Designing a minibinder against a DUF427 domain-containing protein

How does a small helical protein cover a surface where oily and charged side chains lie side by side? This site, on a DUF427 domain-containing protein from Actinomycetes, mixes aromatic rings, leucine and proline with arginines and a histidine. A binder has to bury nonpolar surface without leaving polar groups stranded.

The target sequence: MDQLGGPAPPAAPRAPESVWDYPRPPATSPDDRVVVVECAGQVVAESRRTIRVLETSHPPVFYVPPQDVRTELLRPAAGGRTWCEWKGAARYYDVVVGEEVRARAAWTYFHPEPAYADLTAFFAFYPSRVDRCTVAGEVVTAQEGDFYGGWITSEVRGPFKGAPGTRLW

The starting binder, 66 residues long: MDFLDEFDEFVLEGLPKFNEKQFKAFVKIHREIYDIAEKKGKLSSEEIRELRQRMVNAFEKILSNQ

Predicted starting complex, target first:
Amino acid sequence: MDQLGGPAPPAAPRAPESVWDYPRPPATSPDDRVVVVECAGQVVAESRRTIRVLETSHPPVFYVPPQDVRTELLRPAAGGRTWCEWKGAARYYDVVVGEEVRARAAWTYFHPEPAYADLTAFFAFYPSRVDRCTVAGEVVTAQEGDFYGGWITSEVRGPFKGAPGTRLW
Amino acid sequence: MDFLDEFDEFVLEGLPKFNEKQFKAFVKIHREIYDIAEKKGKLSSEEIRELRQRMVNAFEKILSNQ
């Protein structure tokens, strides 16, 4: 028998998406893969109905509907809002699990620009500021740069904005 | 716009109380109130109180509608 040790499954899906093929202004793309965000031993978010935001030079950011987030673990963060020229003003949240505080680990748009109304009150998470993010079980690598929250997985290829010298990308 | 942060937090208060349709309806009203406040720029204490009451009334009305 060789079904357990037989031929590998077919090769992974075709070549990764290039983030340089993504549009500017950003597109939104519903995604039905299971997304999990874990922090301090808790599942903070789990969803099969996220929206990816796709912008030239950036790995996608996965936006989680608020119904799929444990919002009791979120607290408004200090440090105020930031402005995205496309989506509007972002409001930041700490992720708080017991005594663990991950400052400004999540953000949301309560009043996005009309083109992005579907993202209203959806939460996005910095993979670098929580313990683990997965997409269909694949562990996410955080986009470089303090301000960017892109989710790098095998489905995308760069080069990605965020490293020194990429500010104008 | 410190008082608008309060309105944003009120949206999150709706999450455990509304189904998805009700939540979307409430978010839409929240957006309308935000737009009114933003357009006026400077609001008296009385105007802020009125907008807050409008938000509370909408919350209660949506909750009572099934």

Every structure and outcome here is a computed prediction, with no experimental confirmation. Each round mutates the running best binder, and the mutations carry forward only if the variant scores above it.

1. We begin on helix 2 with Tyr34→Leu, replacing a ring that rests against the target's His111. The variant scores far below the starting design, and no reliable binding arrangement emerges. A shorter, branched leucine probably cannot reproduce the tyrosine's fit against the histidine.

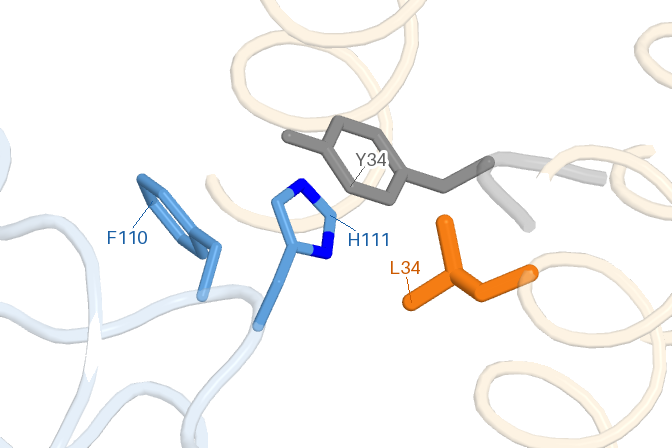
Tyr34→Leu, with the old side chain in gray, the new one in orange, and target residues Phe110 and His111 in blue. The close-ups each come from a single predicted structure, whose polar contacts are dashed; the discussion ignores those that don't recur across predictions.

2. Next comes Asp8→Gln/Leu15→Asp/Tyr34→Gln. On helix 1, Asp8 forms salt bridges with target Arg81 and Arg91, touches Phe110 and hydrogen-bonds to His111. Leu15 lies against target Pro66, Gln67 and Thr71, and Tyr34 against His111. This scores far below the running best and cannot be placed with confidence. Lost charge pairing or lost packing could each be responsible.

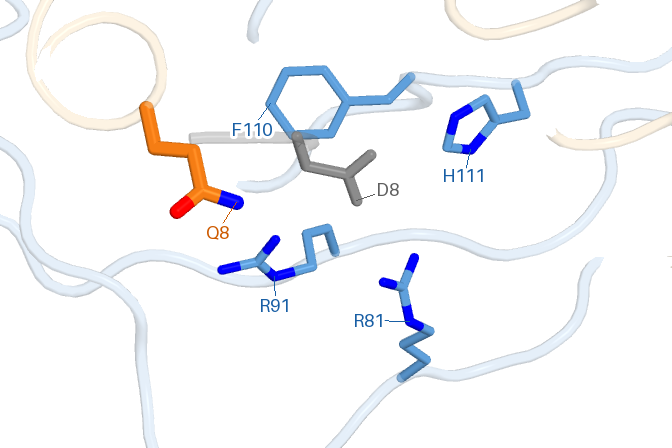
Asp8→Gln, overlaid on the earlier design's pose, with target Arg81, Arg91, Phe110 and His111.

3. Arg31→Ser changes a helix 2 residue that leans on target His111 and hydrogen-bonds to the backbone of Pro112. It scores far above the starting design and becomes the running best. Ser31 now hydrogen-bonds directly to His111. A small hydroxyl-bearing side chain may suit this histidine better than a long, flexible cation does.

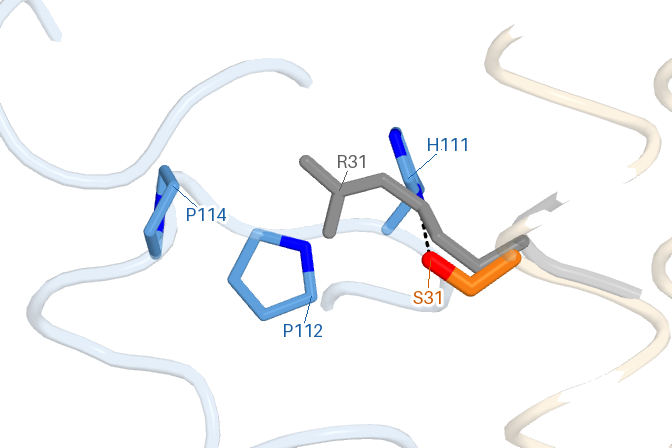
Arg31→Ser beside target His111, Pro112 and Pro114.

4. Asp5→Glu/Leu12→Phe/Pro16→Val alters helix 1. Asp5 pairs with target Arg81 and Arg91, Leu12 sits among target Tyr93, Phe110 and Phe123, and Pro16 has no steady partner. The result scores below the running best. Phe12 additionally reaches target Leu74, and Val16 grazes Thr71. But Glu5 meets Arg91 without a salt bridge, and the binder's Asp8 and Glu9 lose their bridges to Arg81 and Arg91, respectively. These polar losses may outweigh the added packing, though the proline replacement could also matter.

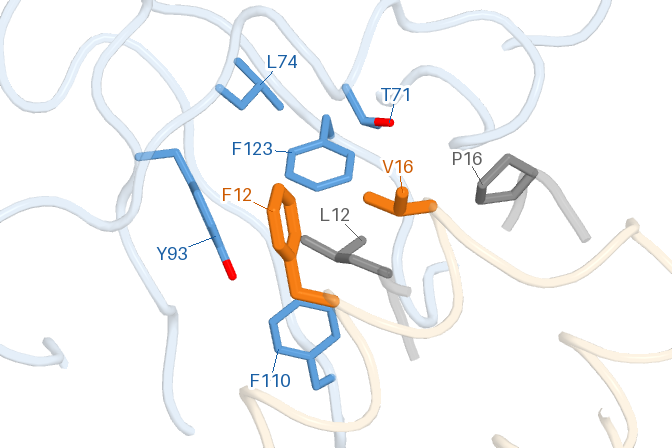
Leu12→Phe/Pro16→Val with target Thr71, Leu74, Tyr93, Phe110 and Phe123.

5. Now consider Asp8→Asn/Glu9→Ala/Tyr34→Phe. Asp8 pairs with target Arg81 and Arg91, Glu9 bonds to target Arg91 and Tyr93, and Tyr34 contacts His111. The variant scores far below the running best, with no dependable pose. Removing both acids beside the arginines is a plausible cause, but we cannot separate it from the loss of the tyrosine hydroxyl.

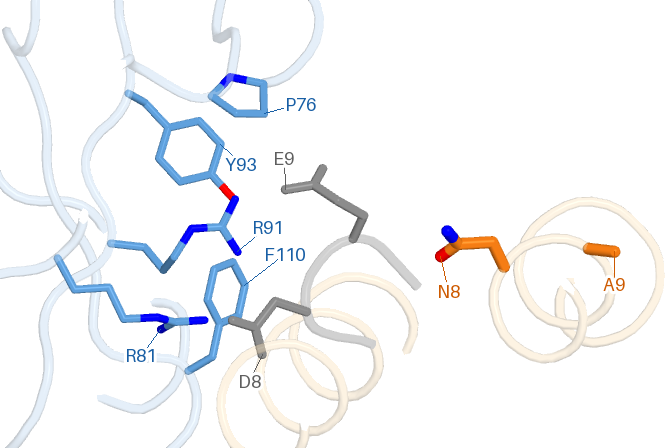
Asp8→Asn/Glu9→Ala, overlaid on the earlier pose, with target Arg81, Arg91 and Tyr93.

6. In Asp8→Asn/Asp35→Glu/Glu38→Arg, the same arginine-facing aspartate changes along with two helix 2 residues. Asp35 hydrogen-bonds to target His111, which Glu38 only brushes. This round scores far below the running best and leaves the binder's placement uncertain. The recurring loss of Asp8 suggests that its charge matters, although other mutations accompany it each time.

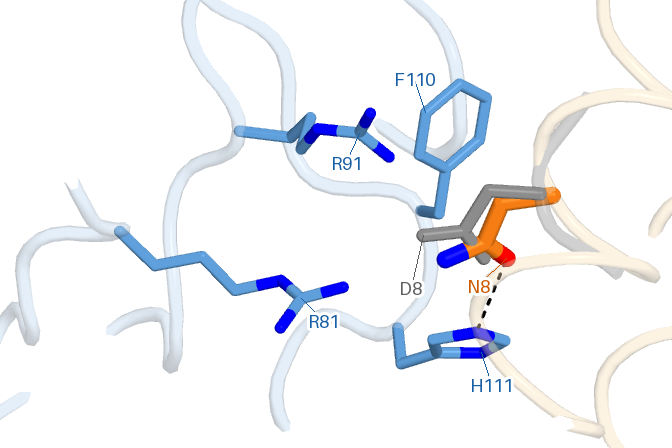
Asp8→Asn near target Arg81, Arg91, Phe110 and His111.

7. Take Leu4→Tyr/Leu15→Lys/Phe23→Leu. On helix 1, Leu4 grazes target Arg81 and Leu15 covers Pro66, Gln67 and Thr71, while on helix 2, Phe23 meets target Pro66 and Ala121. The combination scores far below the running best, and no convincing complex forms. An added charge and a lost ring may disrupt the nonpolar cover over Pro66, with Tyr4 possibly contributing too.

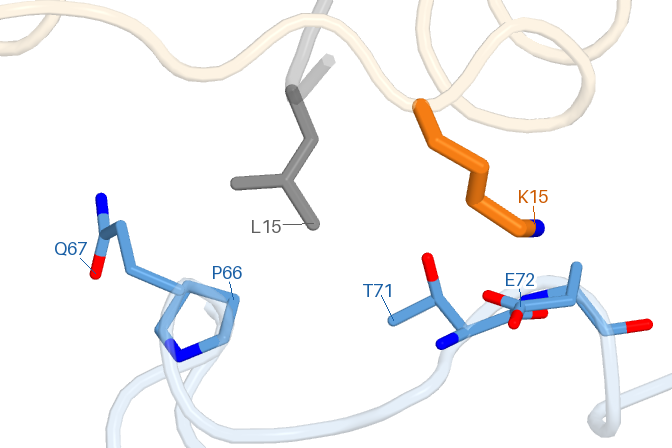
Leu15→Lys, overlaid on the earlier pose, with target Pro66, Gln67, Thr71 and Glu72.

8. Glu20→Pro replaces a helix 2 acid that forms a salt bridge with target Arg49 and rests on Gln67. It scores far below the running best. Pro20 keeps no steady contact with the target. The lost interactions are a likely cost, and proline may also constrain the helix backbone unfavorably.

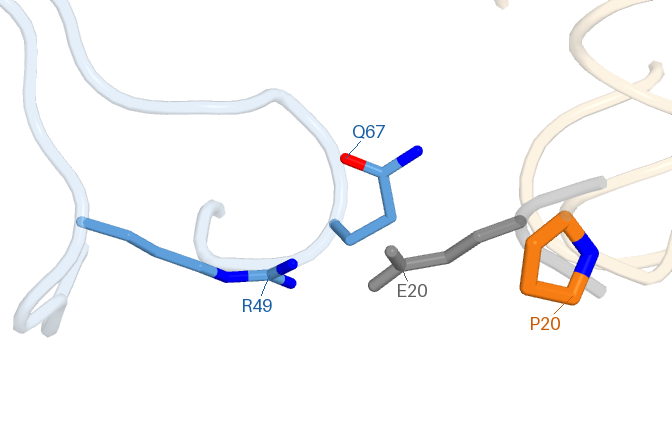
Glu20→Pro with target Arg49 and Gln67.

9. What about Leu4→Tyr alone, where the leucine only skims target Arg81? The variant scores far below the running best. Tyr4 presses against target Arg81, Arg91 and Phe110, and the binder shifts. Its Asp8 moves toward target Pro76 and Tyr93, losing the Arg81 salt bridge and the Phe110 contact. The bulky ring seems to win its contacts by displacing a more favorable arrangement.

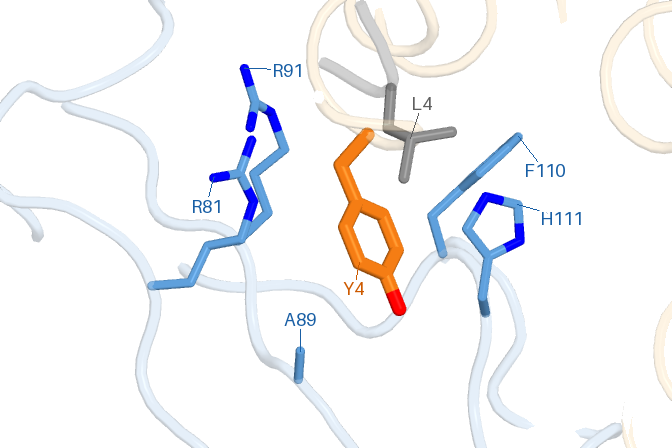
Leu4→Tyr with target Arg81, Ala89, Arg91, Phe110 and His111.

10. Leu4→Gln/Glu20→Gln/Asp35→Met changes residues that respectively graze target Arg81, pair with Arg49 and hydrogen-bond to His111. Together they score far below the running best. Gln4 still grazes Arg81, but Gln20 has only a light touch on target Gln67, and Met35 has no lasting partner. Giving up the salt bridge and hydrogen bond for little in return probably explains the drop.

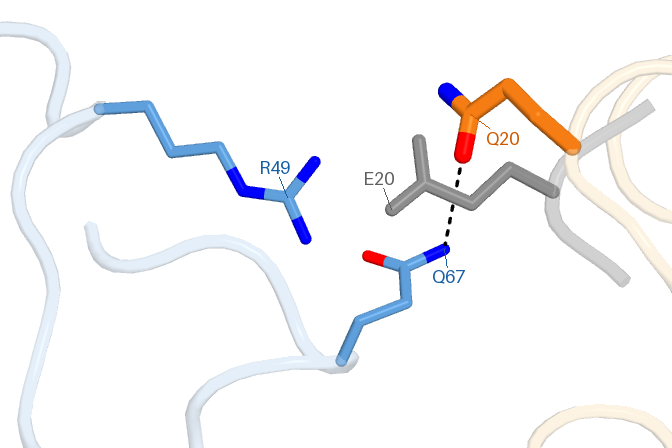
Glu20→Gln beside target Arg49 and Gln67.

11. We return to helix 1 with Asp5→Glu/Glu9→Asn/Leu12→Phe. Asp5 pairs with target Arg81 and Arg91, Glu9 bonds to Arg91 and Tyr93, and Leu12 contacts the target's aromatic cluster. This scores above the running best and takes its place. Phe12 keeps the aromatic contacts and extends to target Thr71 and Leu74. Asn9 and the backbone of Glu5 hydrogen-bond to Arg91, although binder positions 5, 8 and 9 lose their salt bridges. Fuller nonpolar packing may compensate. Round 4 also has Glu5 and Phe12, so the difference lies in adding Asn9, keeping Pro16, or both.

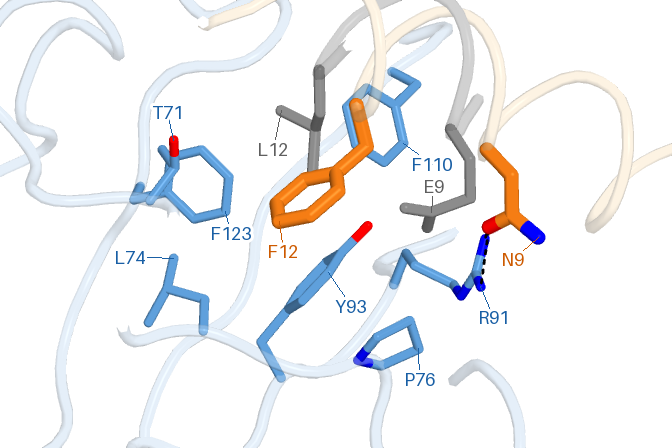
Glu9→Asn/Leu12→Phe with target Thr71, Leu74, Arg91, Tyr93, Phe110 and Phe123.

12. Next is Val27→His/His30→Tyr/Met55→Leu. On helix 2, Val27 touches target Thr120 and His30 touches Phe110, while Met55 on helix 3 has no steady target contact. Scoring above the running best, this variant carries forward. His27 keeps the Thr120 contact and hydrogen-bonds to the backbone of Phe110, Tyr30 spans Phe110 and His111, and Leu55 stays off the interface. The binder's Asp8 regains its bridge to Arg91, while its Glu20 lets go of Arg49 and Gln67. A closer fit around the target's Phe110 loop is a likely reason, though no single mutation can take the credit.

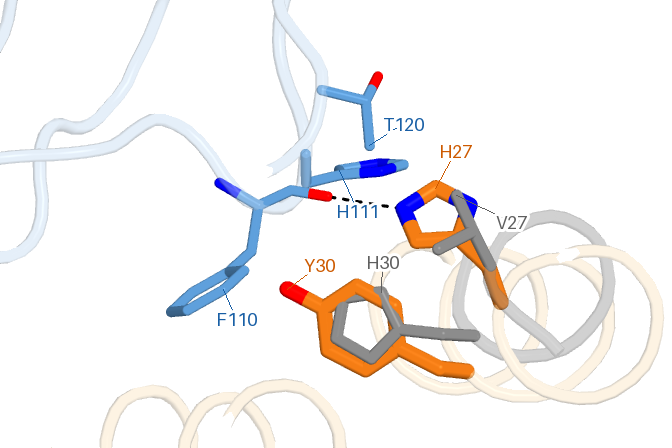
Val27→His/His30→Tyr with target Phe110, His111 and Thr120.

13. Phe12→Tyr adds a hydroxyl to the ring seated among target Thr71, Leu74, Tyr93, Phe110 and Phe123. It scores far below the running best. Tyr12 retains the aromatic contacts, but trades packing against Thr71 and Leu74 for hydrogen bonds to their backbone. Those bonds may not repay the cost of stripping water from a hydroxyl and fitting it into this pocket.

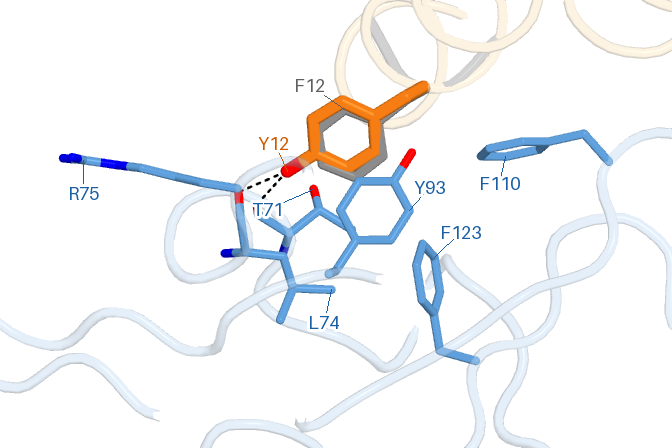
Phe12→Tyr among target Thr71, Leu74, Tyr93, Phe110 and Phe123.

14. Phe12→Ala puts a methyl group where the ring meets that same aromatic pocket. The variant scores far below the running best and has no trustworthy pose. Alanine is presumably too small to fill a space that accommodates leucine or phenylalanine.

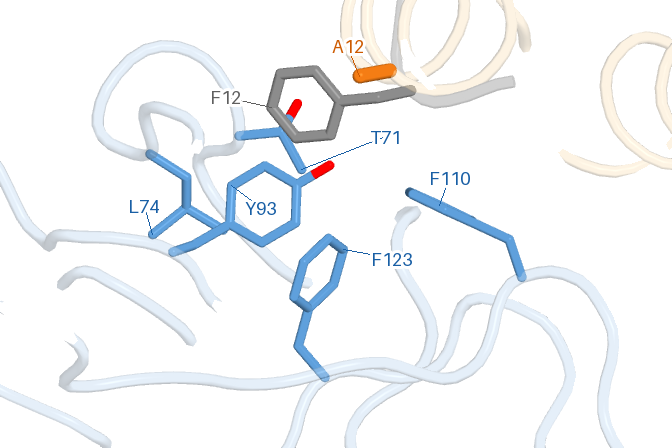
Phe12→Ala with target Thr71, Leu74, Tyr93, Phe110 and Phe123.

15. Phe12→Tyr/Leu15→Val/His27→Asp changes the pocket ring, a leucine now lying on target Pro66 and Phe123, and the histidine that meets Phe110 and Thr120. This scores far below the running best, without a well-defined complex. Tyr12 is already costly alone, so we learn little about the other two mutations.

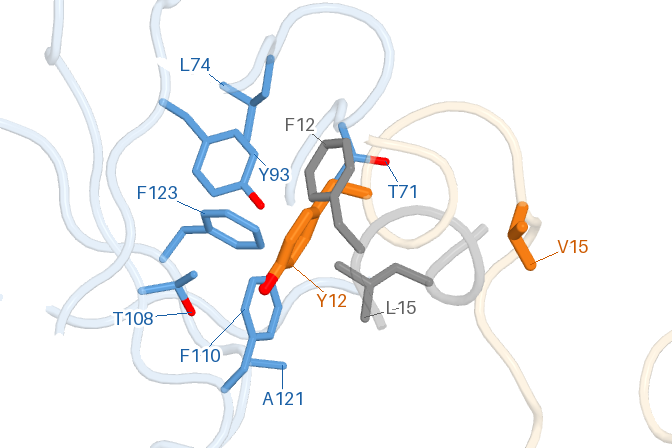
Phe12→Tyr/Leu15→Val, overlaid on the earlier pose, with target Thr71, Leu74, Tyr93, Phe110 and Phe123.

16. Consider Glu5→Trp/Asn9→Lys/Leu15→Phe. Glu5 lies against target Arg81 and Arg91 with hydrogen bonds to each, Asn9 bonds to Arg91, and Leu15 covers Pro66 and Phe123. The outcome scores far below the running best, and its binding geometry is unresolved. Lysine may repel Arg91 and the larger rings may crowd the interface, but there are no reliable contacts to tell us.

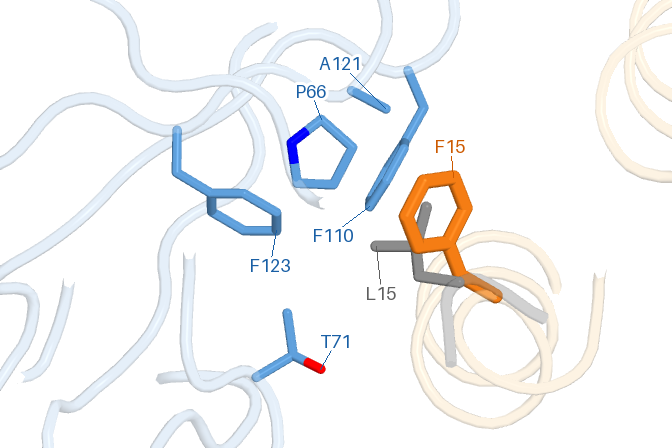
Leu15→Phe, overlaid on the earlier pose, with target Pro66, Thr71, Phe110, Ala121 and Phe123.

The overall best is the design from round 12, carrying Asp5→Glu/Glu9→Asn/Leu12→Phe/Val27→His/His30→Tyr/Arg31→Ser/Met55→Leu. It scores far above the start, and its interface is predicted with confidence.

Its sequence: MDFLEEFDNFVFEGLPKFNEKQFKAFHKIYSEIYDIAEKKGKLSSEEIRELRQRLVNAFEKILSNQ

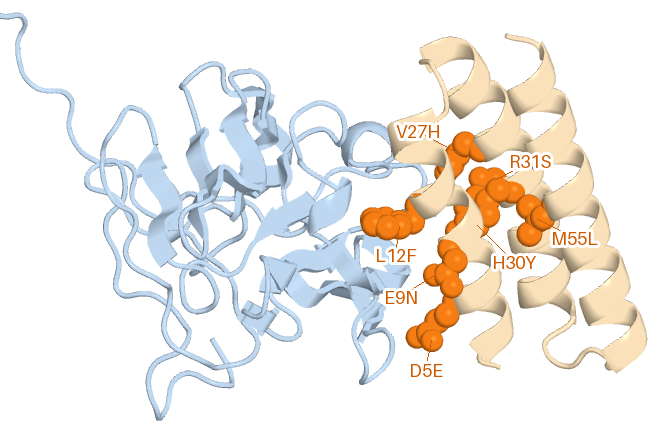
The whole final complex, with the target pale blue, the binder pale orange and side chains that differ from the start as orange spheres.

So what does this target want? On binder helix 1, the predictions favor phenylalanine at position 12, in the target pocket lined by Leu74, Tyr93, Phe110 and Phe123, with the binder's nonpolar Val11 and Leu15 alongside. Facing target Arg81 and Arg91, they favor acidic or neutral hydrogen-bonding residues, here Glu5, Asp8 and Asn9, though that evidence comes from combined mutations. On helix 2, they favor surrounding the target's Phe110 and His111 with rings at positions 27, 30 and 34, and with short hydrogen-bonding side chains, Ser31 and Asp35.

The predictions disfavor a hydroxyl on the ring at binder position 12 or a cut down to alanine there, as well as tyrosine at 4, proline at 20 and leucine at 34. More tentatively, they argue against neutralizing Asp8 or placing a charge at 15. Throughout, they favor side chains whose size and polarity match their surroundings over those that simply make more contacts.